Reading a nanobody interface, one replacement at a time

Target, T9SS type A sorting domain-containing protein from Ignavibacteria bacterium: MVAIGSPDRFSLAQNYPNPFNPTTTIVYGIPNNGPVTLKVYDNLGREVRTLVNEPKTAGFYTLTFSAPDLSSGVYFYKLESGNFVTVKRMILMK

Starting nanobody, numbered, like the target, straight along the chain: QVQLVESGGGLVQAGGSLRLSCAASGRTSSIGAMGWFRQAPGKEREFVAVVRVSSGRTDYAHSVKGRFTISRDNAKNTVYLQMNSLKPEDTAVYYCAVLVPLSSIEYKFYWGQGTQVTVSS

A model of the two together, with the target as the first chain:
């Protein structure tokens, strides 16, 4: 059971809705204060967006990603903090 | 920073009703939304209902729509969940949640320690 305001581990949830058009929600959890990046890549591995690049305090976070300017296709979002790295796949379907 | 206290859980027979309360204290002026999540044994925590502070707009999970009603007392920073027509499937620990906006697109959210709701057949 996660304590009030803090997760017990790093987490990156599957975006919802998925597929999305053009807006989706991404939820992630940070158990310890520290630097965090959350970036979006296309299917060729090119970075197309930086959603988070800043220190975060421990806690759960929800953010809205809107991609009206991107083409339909498969994208990846990567959460990175220290040695923790997790990647999830999302589908933009306009 | 924000302290949450849930109450109102308990044991109730199917078809019955319960009303949950959650009082927020501490740095409450920054709360943008308040809501409820639940976690049944062996399952992931799931969304139940939310109310937005400024607009009063509510949203519900499909499984509870029409049976549960979320409301908020602005003066007391208290959110309520009226649960009617309860089913055994509603048995779970219910968590109050508050969402604190960080930007136009991002919130930090906090959960309480939860209150048990048990619906017997």
């Amino acid at each position: 059971m996660v304590a009030i305001g803090s997760p017990d581990r790093f987490s990156l949830a599957q975006n919802y809705p998925n597929p999305f058009n053009p807006t989706t929600t991404i939820v992630y959890g940070i158990p310890n204060n520290g630097p965090v990046t959350l970036k979006v890549y296309d299917n060729l591995g090119r970075e197309v967006r930086t959603l988070v690049n800043e220190p975060k305090t421990a806690g759960f976070y929800t953010l809205t990603f809107s991609a009206p300017d991107l083409s339909s296709g498969v994208y990846f979002y990567k959460l990175e903090s220290g040695n923790f790295v997790t990647v999830k796949r999302m589908i933009l379907m306009k | 920073q924000v302290q949450l206290v849930e109450s109102g859980g308990g044991l109730v027979q199917a078809g019955g009703s319960l009303r949950l309360s959650c009082a927020a204290s501490g740095r409450t002026s920054s709360i943008g939304a308040m809501g409820w999540f639940r976690q049944a044994p062996g399952k992931e925590r799931e969304f139940v209902a939310v109310v937005r502070v400024s607009s009063g707009r509510t949203d519900y999970a499909h499984s509870v729509k029409g049976r549960f009603t979320i409301s908020r007392d602005n003066a007391k920073n208290t959110v309520y969940l009226q649960m009617n027509s309860l089913k055994p499937e509603d048995t779970a620990v219910y968590y109050c949640a508050v969402l604190v906006p960080l930007s136009s697109i991002e919130y930090k959210f906090y959960w309480g320690q939860g209150t048990q709701v048990t619906v017997s057949s």

Every structure and every binding outcome below is computed; no laboratory affinity measurement supports any of them.

1. Q: Binder residue F109 sits in CDR3. Describe the binding consequence of the F109L variant.
A: Improvement, as a prediction, and L109 joins the parent sequence. F109 lies against V27, F60, Y61 and T62 of the target, and its backbone hydrogen-bonds with the backbone of F60. L109 keeps that bond but touches only F60 and T62. Elsewhere, binder E44 gains a salt bridge with target K88, and binder F47 and A61 now touch target Y16. A smaller greasy side chain may simply suit this spot better, with the gains elsewhere making up for the contacts lost.

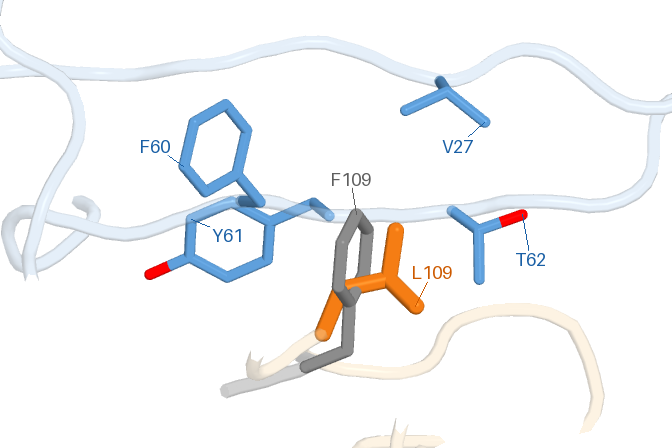
Close-up of F109L, with the old side chain in gray, the new one in orange and target residues V27, F60, Y61 and T62 in blue. Throughout, dashed lines are the polar contacts of just the one model drawn; the text goes by what most predictions agree on, which may be fewer bonds.

2. Q: Binder residue L99 is also in CDR3. Is the L99I variant predicted to bind the target more strongly?
A: No, it is predicted to bind far more weakly, so L99 stays. In the parent sequence L99 rests against target T62. With I99 the model cannot place the design reliably, so there are no new contacts to read. Leucine and isoleucine are equally greasy and the same size, differing only in where they branch, so simple chemistry does not account for so large a drop.

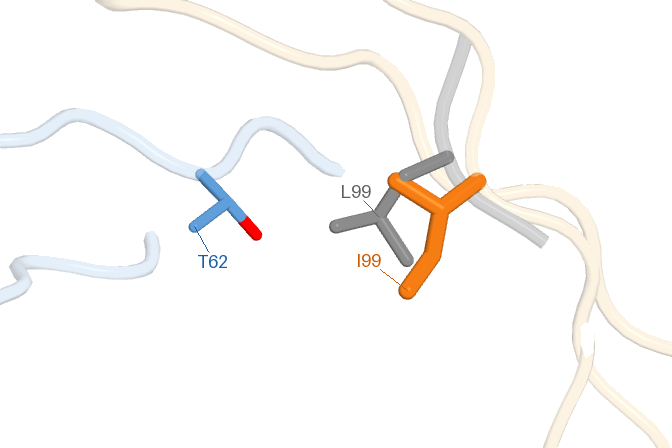
Close-up of L99I beside target residue T62.

3. Q: Two CDR3 replacements arrive together, Y107D and L109Y. Comment on whether the pair favours or disfavours binding to the target.
A: It disfavours binding, by a wide margin in the prediction, and the parent sequence is unchanged. Before the change, Y107 pairs backbone to backbone with target T62 and also lies against it, while L109 does the same with F60 and touches T62 as well. Afterwards no trustworthy placement remains. One possible reason is that a charged aspartate replaces an aromatic ring at the interface, but the design cannot say which replacement does the harm.

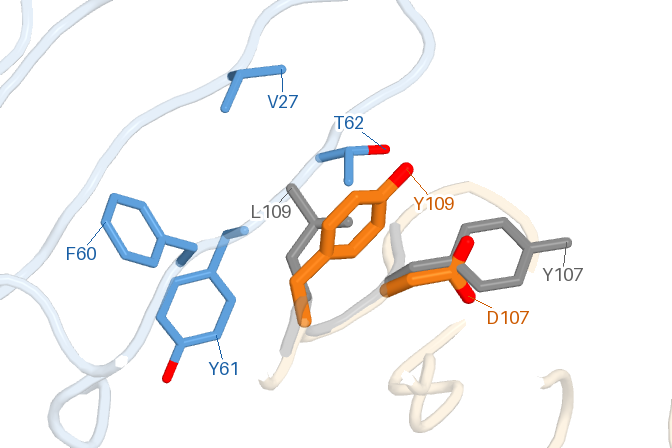
Close-up of Y107D and L109Y with target residues V27, F60, Y61 and T62.

4. Q: Describe the binding consequence of the L109A variant, again in CDR3.
A: Decline, and a large one by prediction; L109 is kept. A109 holds the backbone hydrogen bond with target F60 and still touches that residue, but it no longer reaches T62. Binder F47 and A61 also lose their contacts with target Y16. Alanine is probably too small to fill the space that leucine fills. The backbone bond survives, so that bond alone does not seem to be enough.

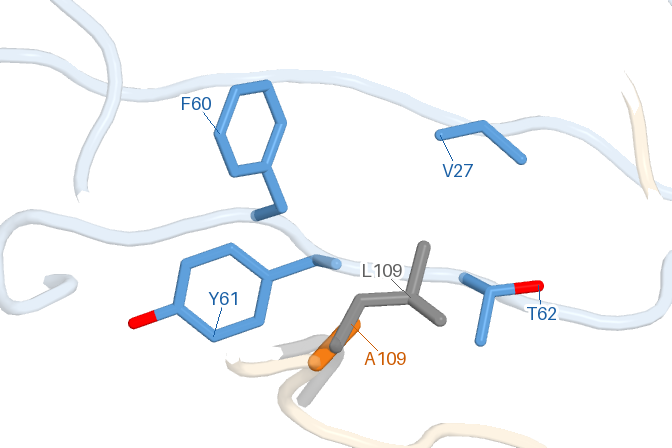
Close-up of L109A with target residues V27, F60, Y61 and T62.

5. Q: Binder residue I105 lies in CDR3. Is the I105K variant predicted to bind the target more strongly?
A: No, it appears comparable in the prediction, and the parent sequence keeps I105. Both I105 and K105 form a backbone-to-backbone hydrogen bond with target T64, and neither side chain has a listed contact of its own. Binder F37 gains a contact with target V27. Since the backbone does the work here, exchanging a greasy side chain for a positively charged one plausibly costs little.

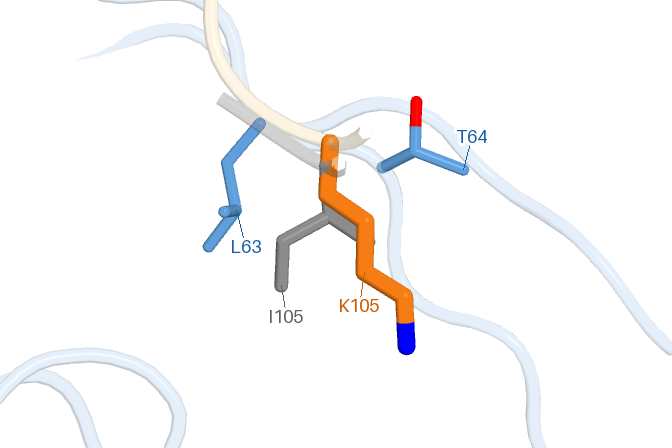
Close-up of I105K with target residues L63 and T64.

6. Q: Binder residue Y110 is near the end of CDR3. Comment on whether Y110W favours or disfavours binding to the target.
A: It favours binding, according to the prediction, and W110 enters the parent sequence. Y110 makes only a marginal contact with target I4. W110 lies against A3, I4 and G5. Tryptophan is the larger aromatic residue, and the likely benefit is the extra surface it covers on this part of the target.

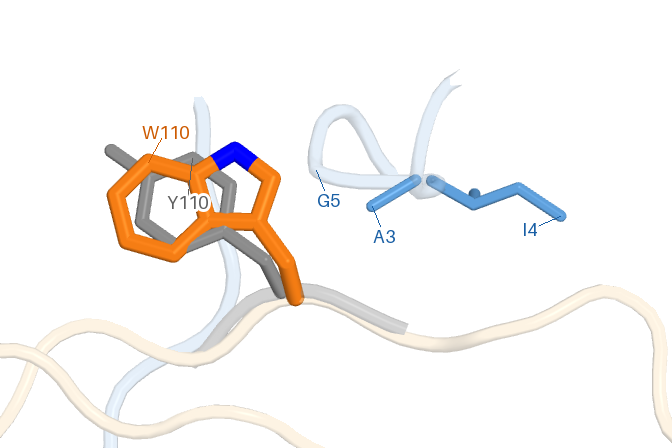
Close-up of Y110W with target residues A3, I4 and G5.

7. Q: Two CDR3 replacements are made at once, L99T and W110H. Describe their joint binding consequence.
A: Decline, predicted to be large, so both parent residues remain. L99 had been touching target T62, and W110 had been covering A3, I4 and G5. The changed design has no placement that can be relied on. Both replacements bring in smaller or more polar side chains where greasy ones sat, which may weaken the contact, but their separate shares are unknown.

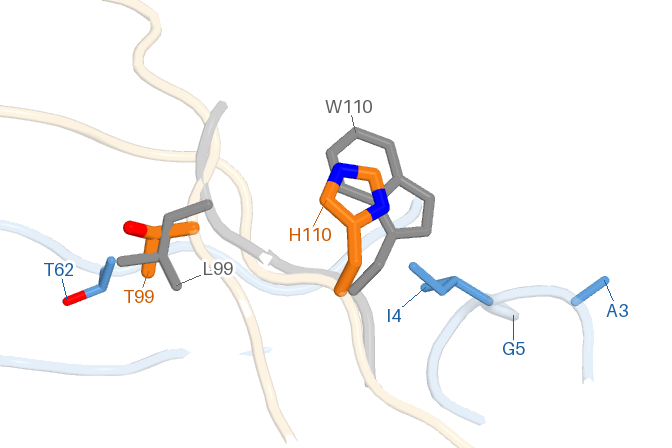
Close-up of L99T and W110H with target residues A3, I4, G5 and T62.

8. Q: Binder residue E106 sits in the middle of CDR3. Is the E106D variant predicted to bind the target more strongly?
A: No, it is predicted to bind more weakly, and E106 stays. Both acids hydrogen-bond to target Y28, form a salt bridge with K56 and touch L63, and both sit near the like-charged E54. What D106 loses is the contact with Y61, although binder W111 gains one with I4. Aspartate carries the same charge on a shorter side chain, so reach, not charge, is the likelier problem.

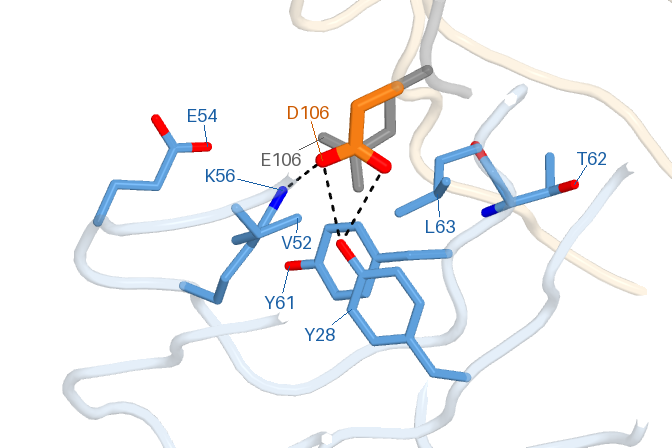
Close-up of E106D with target residues Y28, V52, E54, K56, Y61, T62 and L63.

9. Q: L102A and L109E are introduced together in CDR3. Comment on whether the pair favours or disfavours binding to the target.
A: It disfavours binding, strongly so in the prediction, and the parent sequence stands. L102 rests against target Y61; L109 pairs with the backbone of F60 and touches F60 and T62. With both replaced, the modelled complex is too uncertain to read. One replacement trims a greasy side chain and the other puts a negative charge among greasy neighbours. Either could hurt, and this design does not separate them.

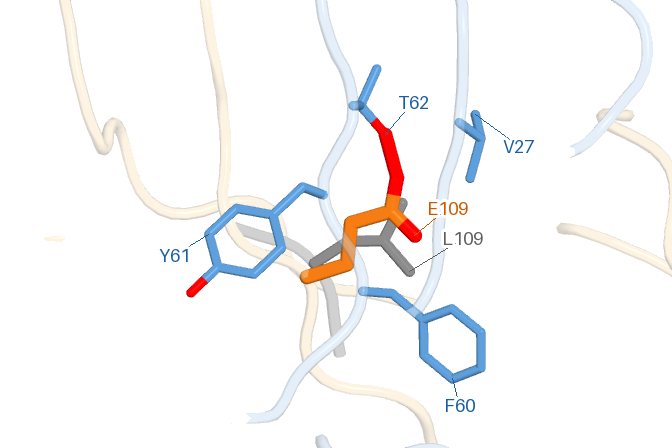
Close-up of L109E with target residues V27, F60, Y61 and T62.

10. Q: L99I comes up again, this time in a parent sequence that carries W110. Is the variant predicted to bind the target more strongly?
A: No, the prediction is again much weaker binding, and L99 is retained. The contact at stake is still the one between L99 and target T62, and once more the model settles on no dependable arrangement. The new tryptophan does not rescue the replacement. As before, two such similar side chains give no obvious reason for the size of the fall.

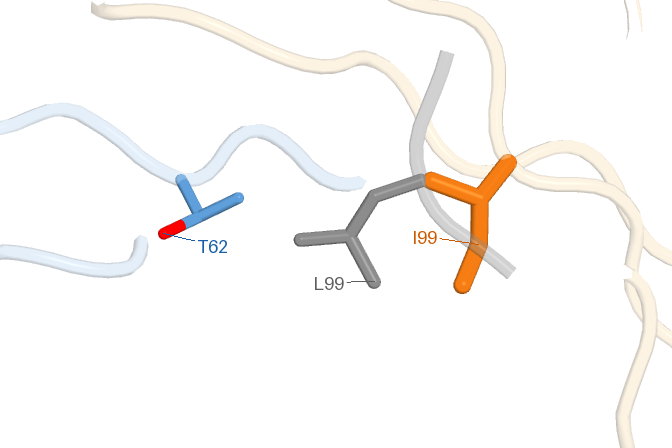
Close-up of L99I beside target residue T62, in the parent sequence carrying W110.

11. Q: L99I is now paired with I105D, both in CDR3. Describe the binding consequence.
A: Decline, and again a large one by prediction; neither replacement is kept. In the parent sequence L99 touches target T62, and I105 bonds backbone to backbone with T64. The new design gives no firm placement for either residue. L99I alone already had this outcome in the same parent sequence, so the result says little about aspartate at 105.

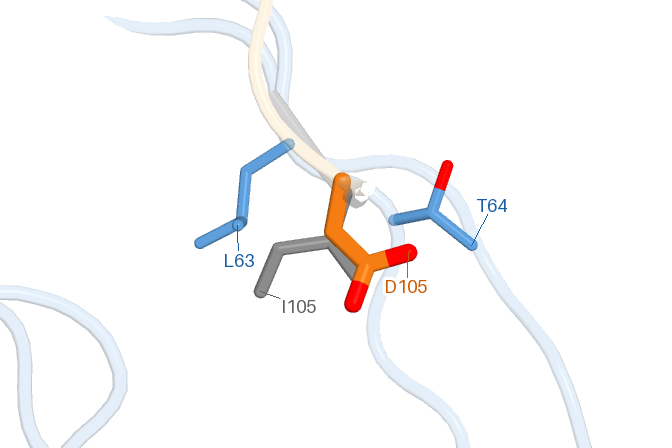
Close-up of I105D with target residues L63 and T64.

12. Q: Comment on whether Y107S, in CDR3, favours or disfavours binding to the target.
A: It does neither, as far as the prediction shows, and the parent sequence keeps Y107. S107 retains the backbone-to-backbone hydrogen bond with target T62 but gives up the side-chain contact with that residue. Binder I105 gains a contact with L63. The tyrosine ring seems to add little here, perhaps because the backbone bond remains when the side chain shrinks.

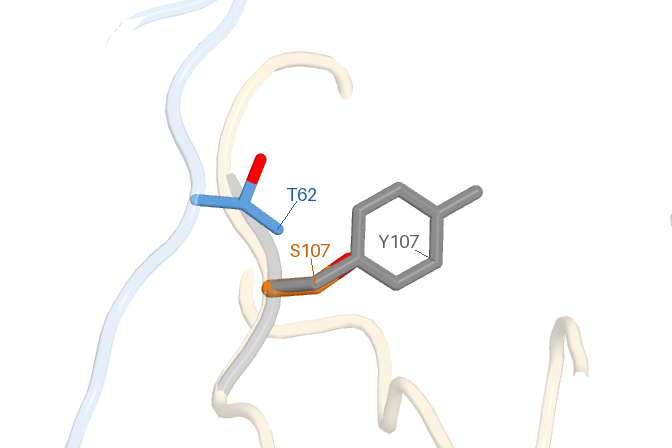
Close-up of Y107S beside target residue T62.

13. Q: L99I and Y107S are now combined. Is this variant predicted to bind the target more strongly?
A: Yes, it is predicted to bind more strongly, and I99 and S107 both enter the parent sequence. I99 touches target T62 as L99 did, and S107 keeps its backbone bond with T62. Binder F37 gains contact with Y16, I105 with L63 and L109 with V27. In exchange, A61 loses its contact with Y16, the backbone of H62 loses a hydrogen bond to Y16, and K108 loses one to T57. Alone, L99I is predicted to be far worse and Y107S about level, so the gain belongs to the pair. Perhaps the smaller serine makes room for isoleucine, but the contacts do not prove it.

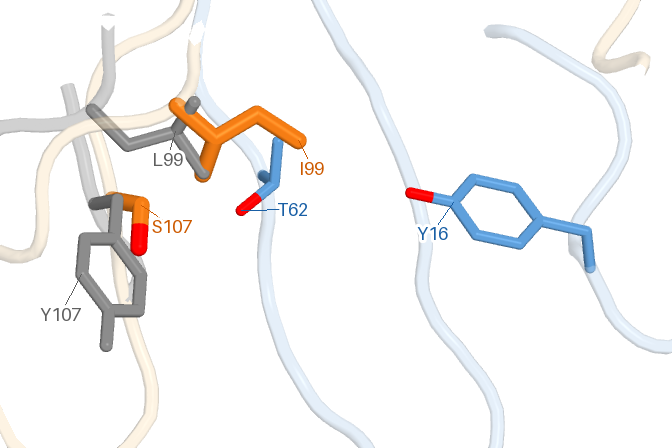
Close-up of L99I and Y107S with target residues Y16 and T62.

14. Q: Describe the binding consequence of the L109E variant, made this time on its own.
A: Decline, with a large predicted loss, so L109 remains. L109 now touches target V27, F60 and T62 and keeps its backbone bond with F60. With E109 no credible placement emerges. A negative charge probably sits badly among these mostly greasy contacts. This time no second replacement shares the blame.

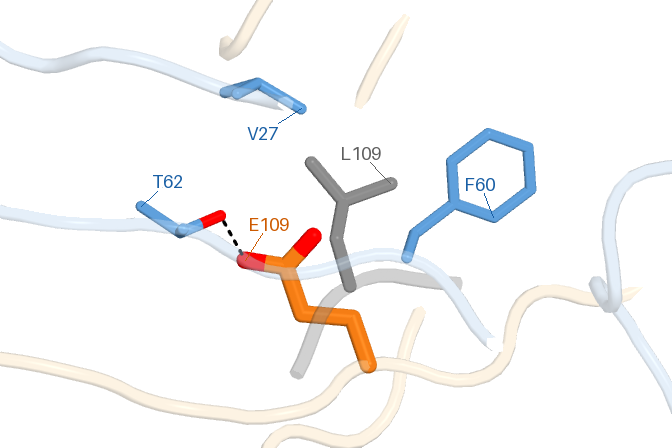
Close-up of L109E with target residues V27, F60 and T62.

15. Q: R52Q, in CDR2, is joined by L109V, in CDR3. Comment on whether the pair favours or disfavours binding to the target.
A: It disfavours binding in the prediction, though less severely than L109E, and the parent sequence is unchanged. Neither R52 nor Q52 has a steady contact with the target. V109 keeps the backbone bond with F60 and touches F60, Y61 and T62, but loses V27. Valine is greasy yet smaller than leucine, which may leave the site less well filled. Even so, the two replacements were not tested apart.

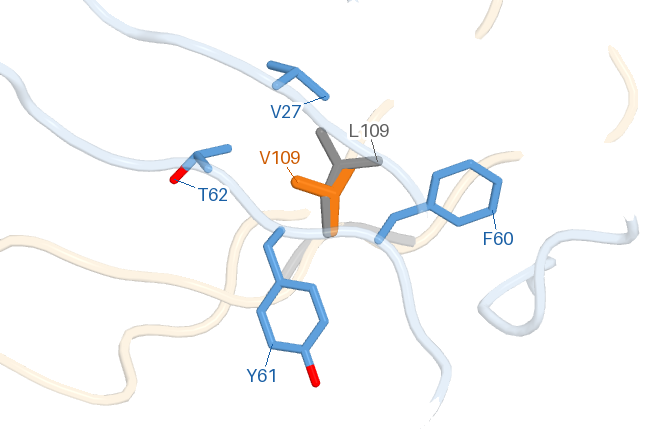
Close-up of L109V with target residues V27, F60, Y61 and T62.

16. Q: Binder residue L102 is in CDR3. Is the L102I variant predicted to bind the target more strongly?
A: Yes, it appears to bind more strongly in the prediction, and I102 joins the parent sequence. L102 and I102 both rest against target Y61, so the listed contacts do not explain the gain. The two side chains match in size and greasiness; a slightly better fit from the different branching is possible, but no more than a guess.

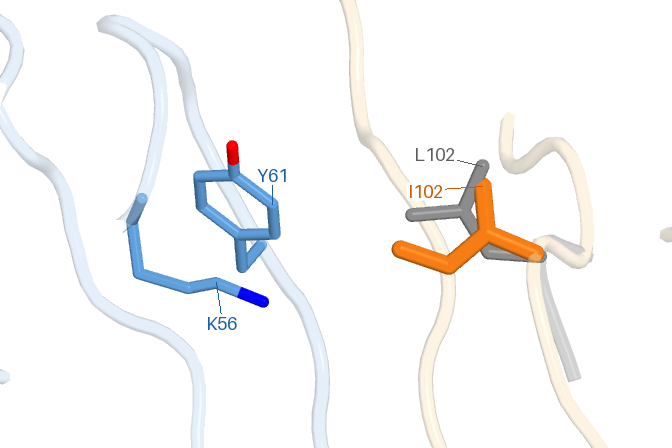
Close-up of L102I with target residues K56 and Y61.

The last parent sequence is the best design overall. It carries L99I, L102I, Y107S, F109L and Y110W, and is predicted to bind far more strongly than the starting nanobody.

Best design: QVQLVESGGGLVQAGGSLRLSCAASGRTSSIGAMGWFRQAPGKEREFVAVVRVSSGRTDYAHSVKGRFTISRDNAKNTVYLQMNSLKPEDTAVYYCAVIVPISSIESKLWWGQGTQVTVSS

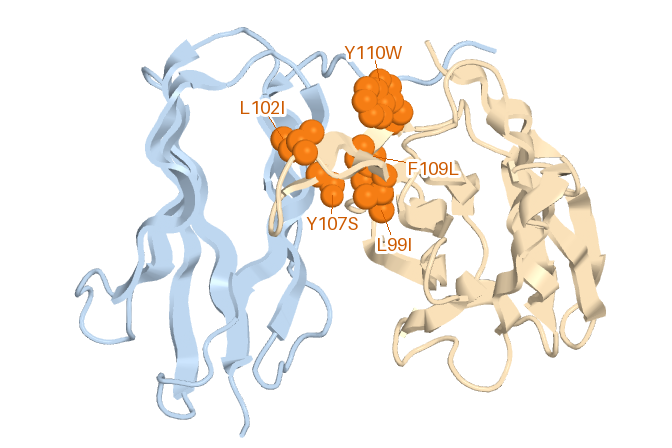
The whole modelled complex of the best design, with the target in pale blue, the binder in pale orange and the side chains that differ from the start as orange spheres.

What does this target want from a binder? The predictions favor a CDR3 that lines up with target residues F60 to T64. Binder positions 105, 107 and 109 form backbone hydrogen bonds there with T64, T62 and F60, and the side chains between and around them do the fine tuning.

Position 109 is the most demanding. It favors leucine: phenylalanine is predicted to be weaker, and alanine and glutamate much weaker. Valine and tyrosine also fared worse, but each came with a second replacement. Position 110 favors tryptophan over tyrosine, to cover A3, I4 and G5. Position 106 favors glutamate, whose negative charge meets K56 and whose length aspartate lacks. Position 102 favors a greasy side chain against Y61, with isoleucine ahead of leucine.

Positions 99 and 107 should be chosen together. Isoleucine at 99 is predicted to help beside serine at 107 and to hurt badly beside tyrosine. Position 105 looks more forgiving, since lysine is predicted to match isoleucine there; aspartate was tried only alongside L99I, so its own effect is open.

The clearest thing to avoid is a negative charge or a very small side chain at 109. It is also unwise to assume that two similar residues are interchangeable, or that a replacement that fails alone will fail in every partnership.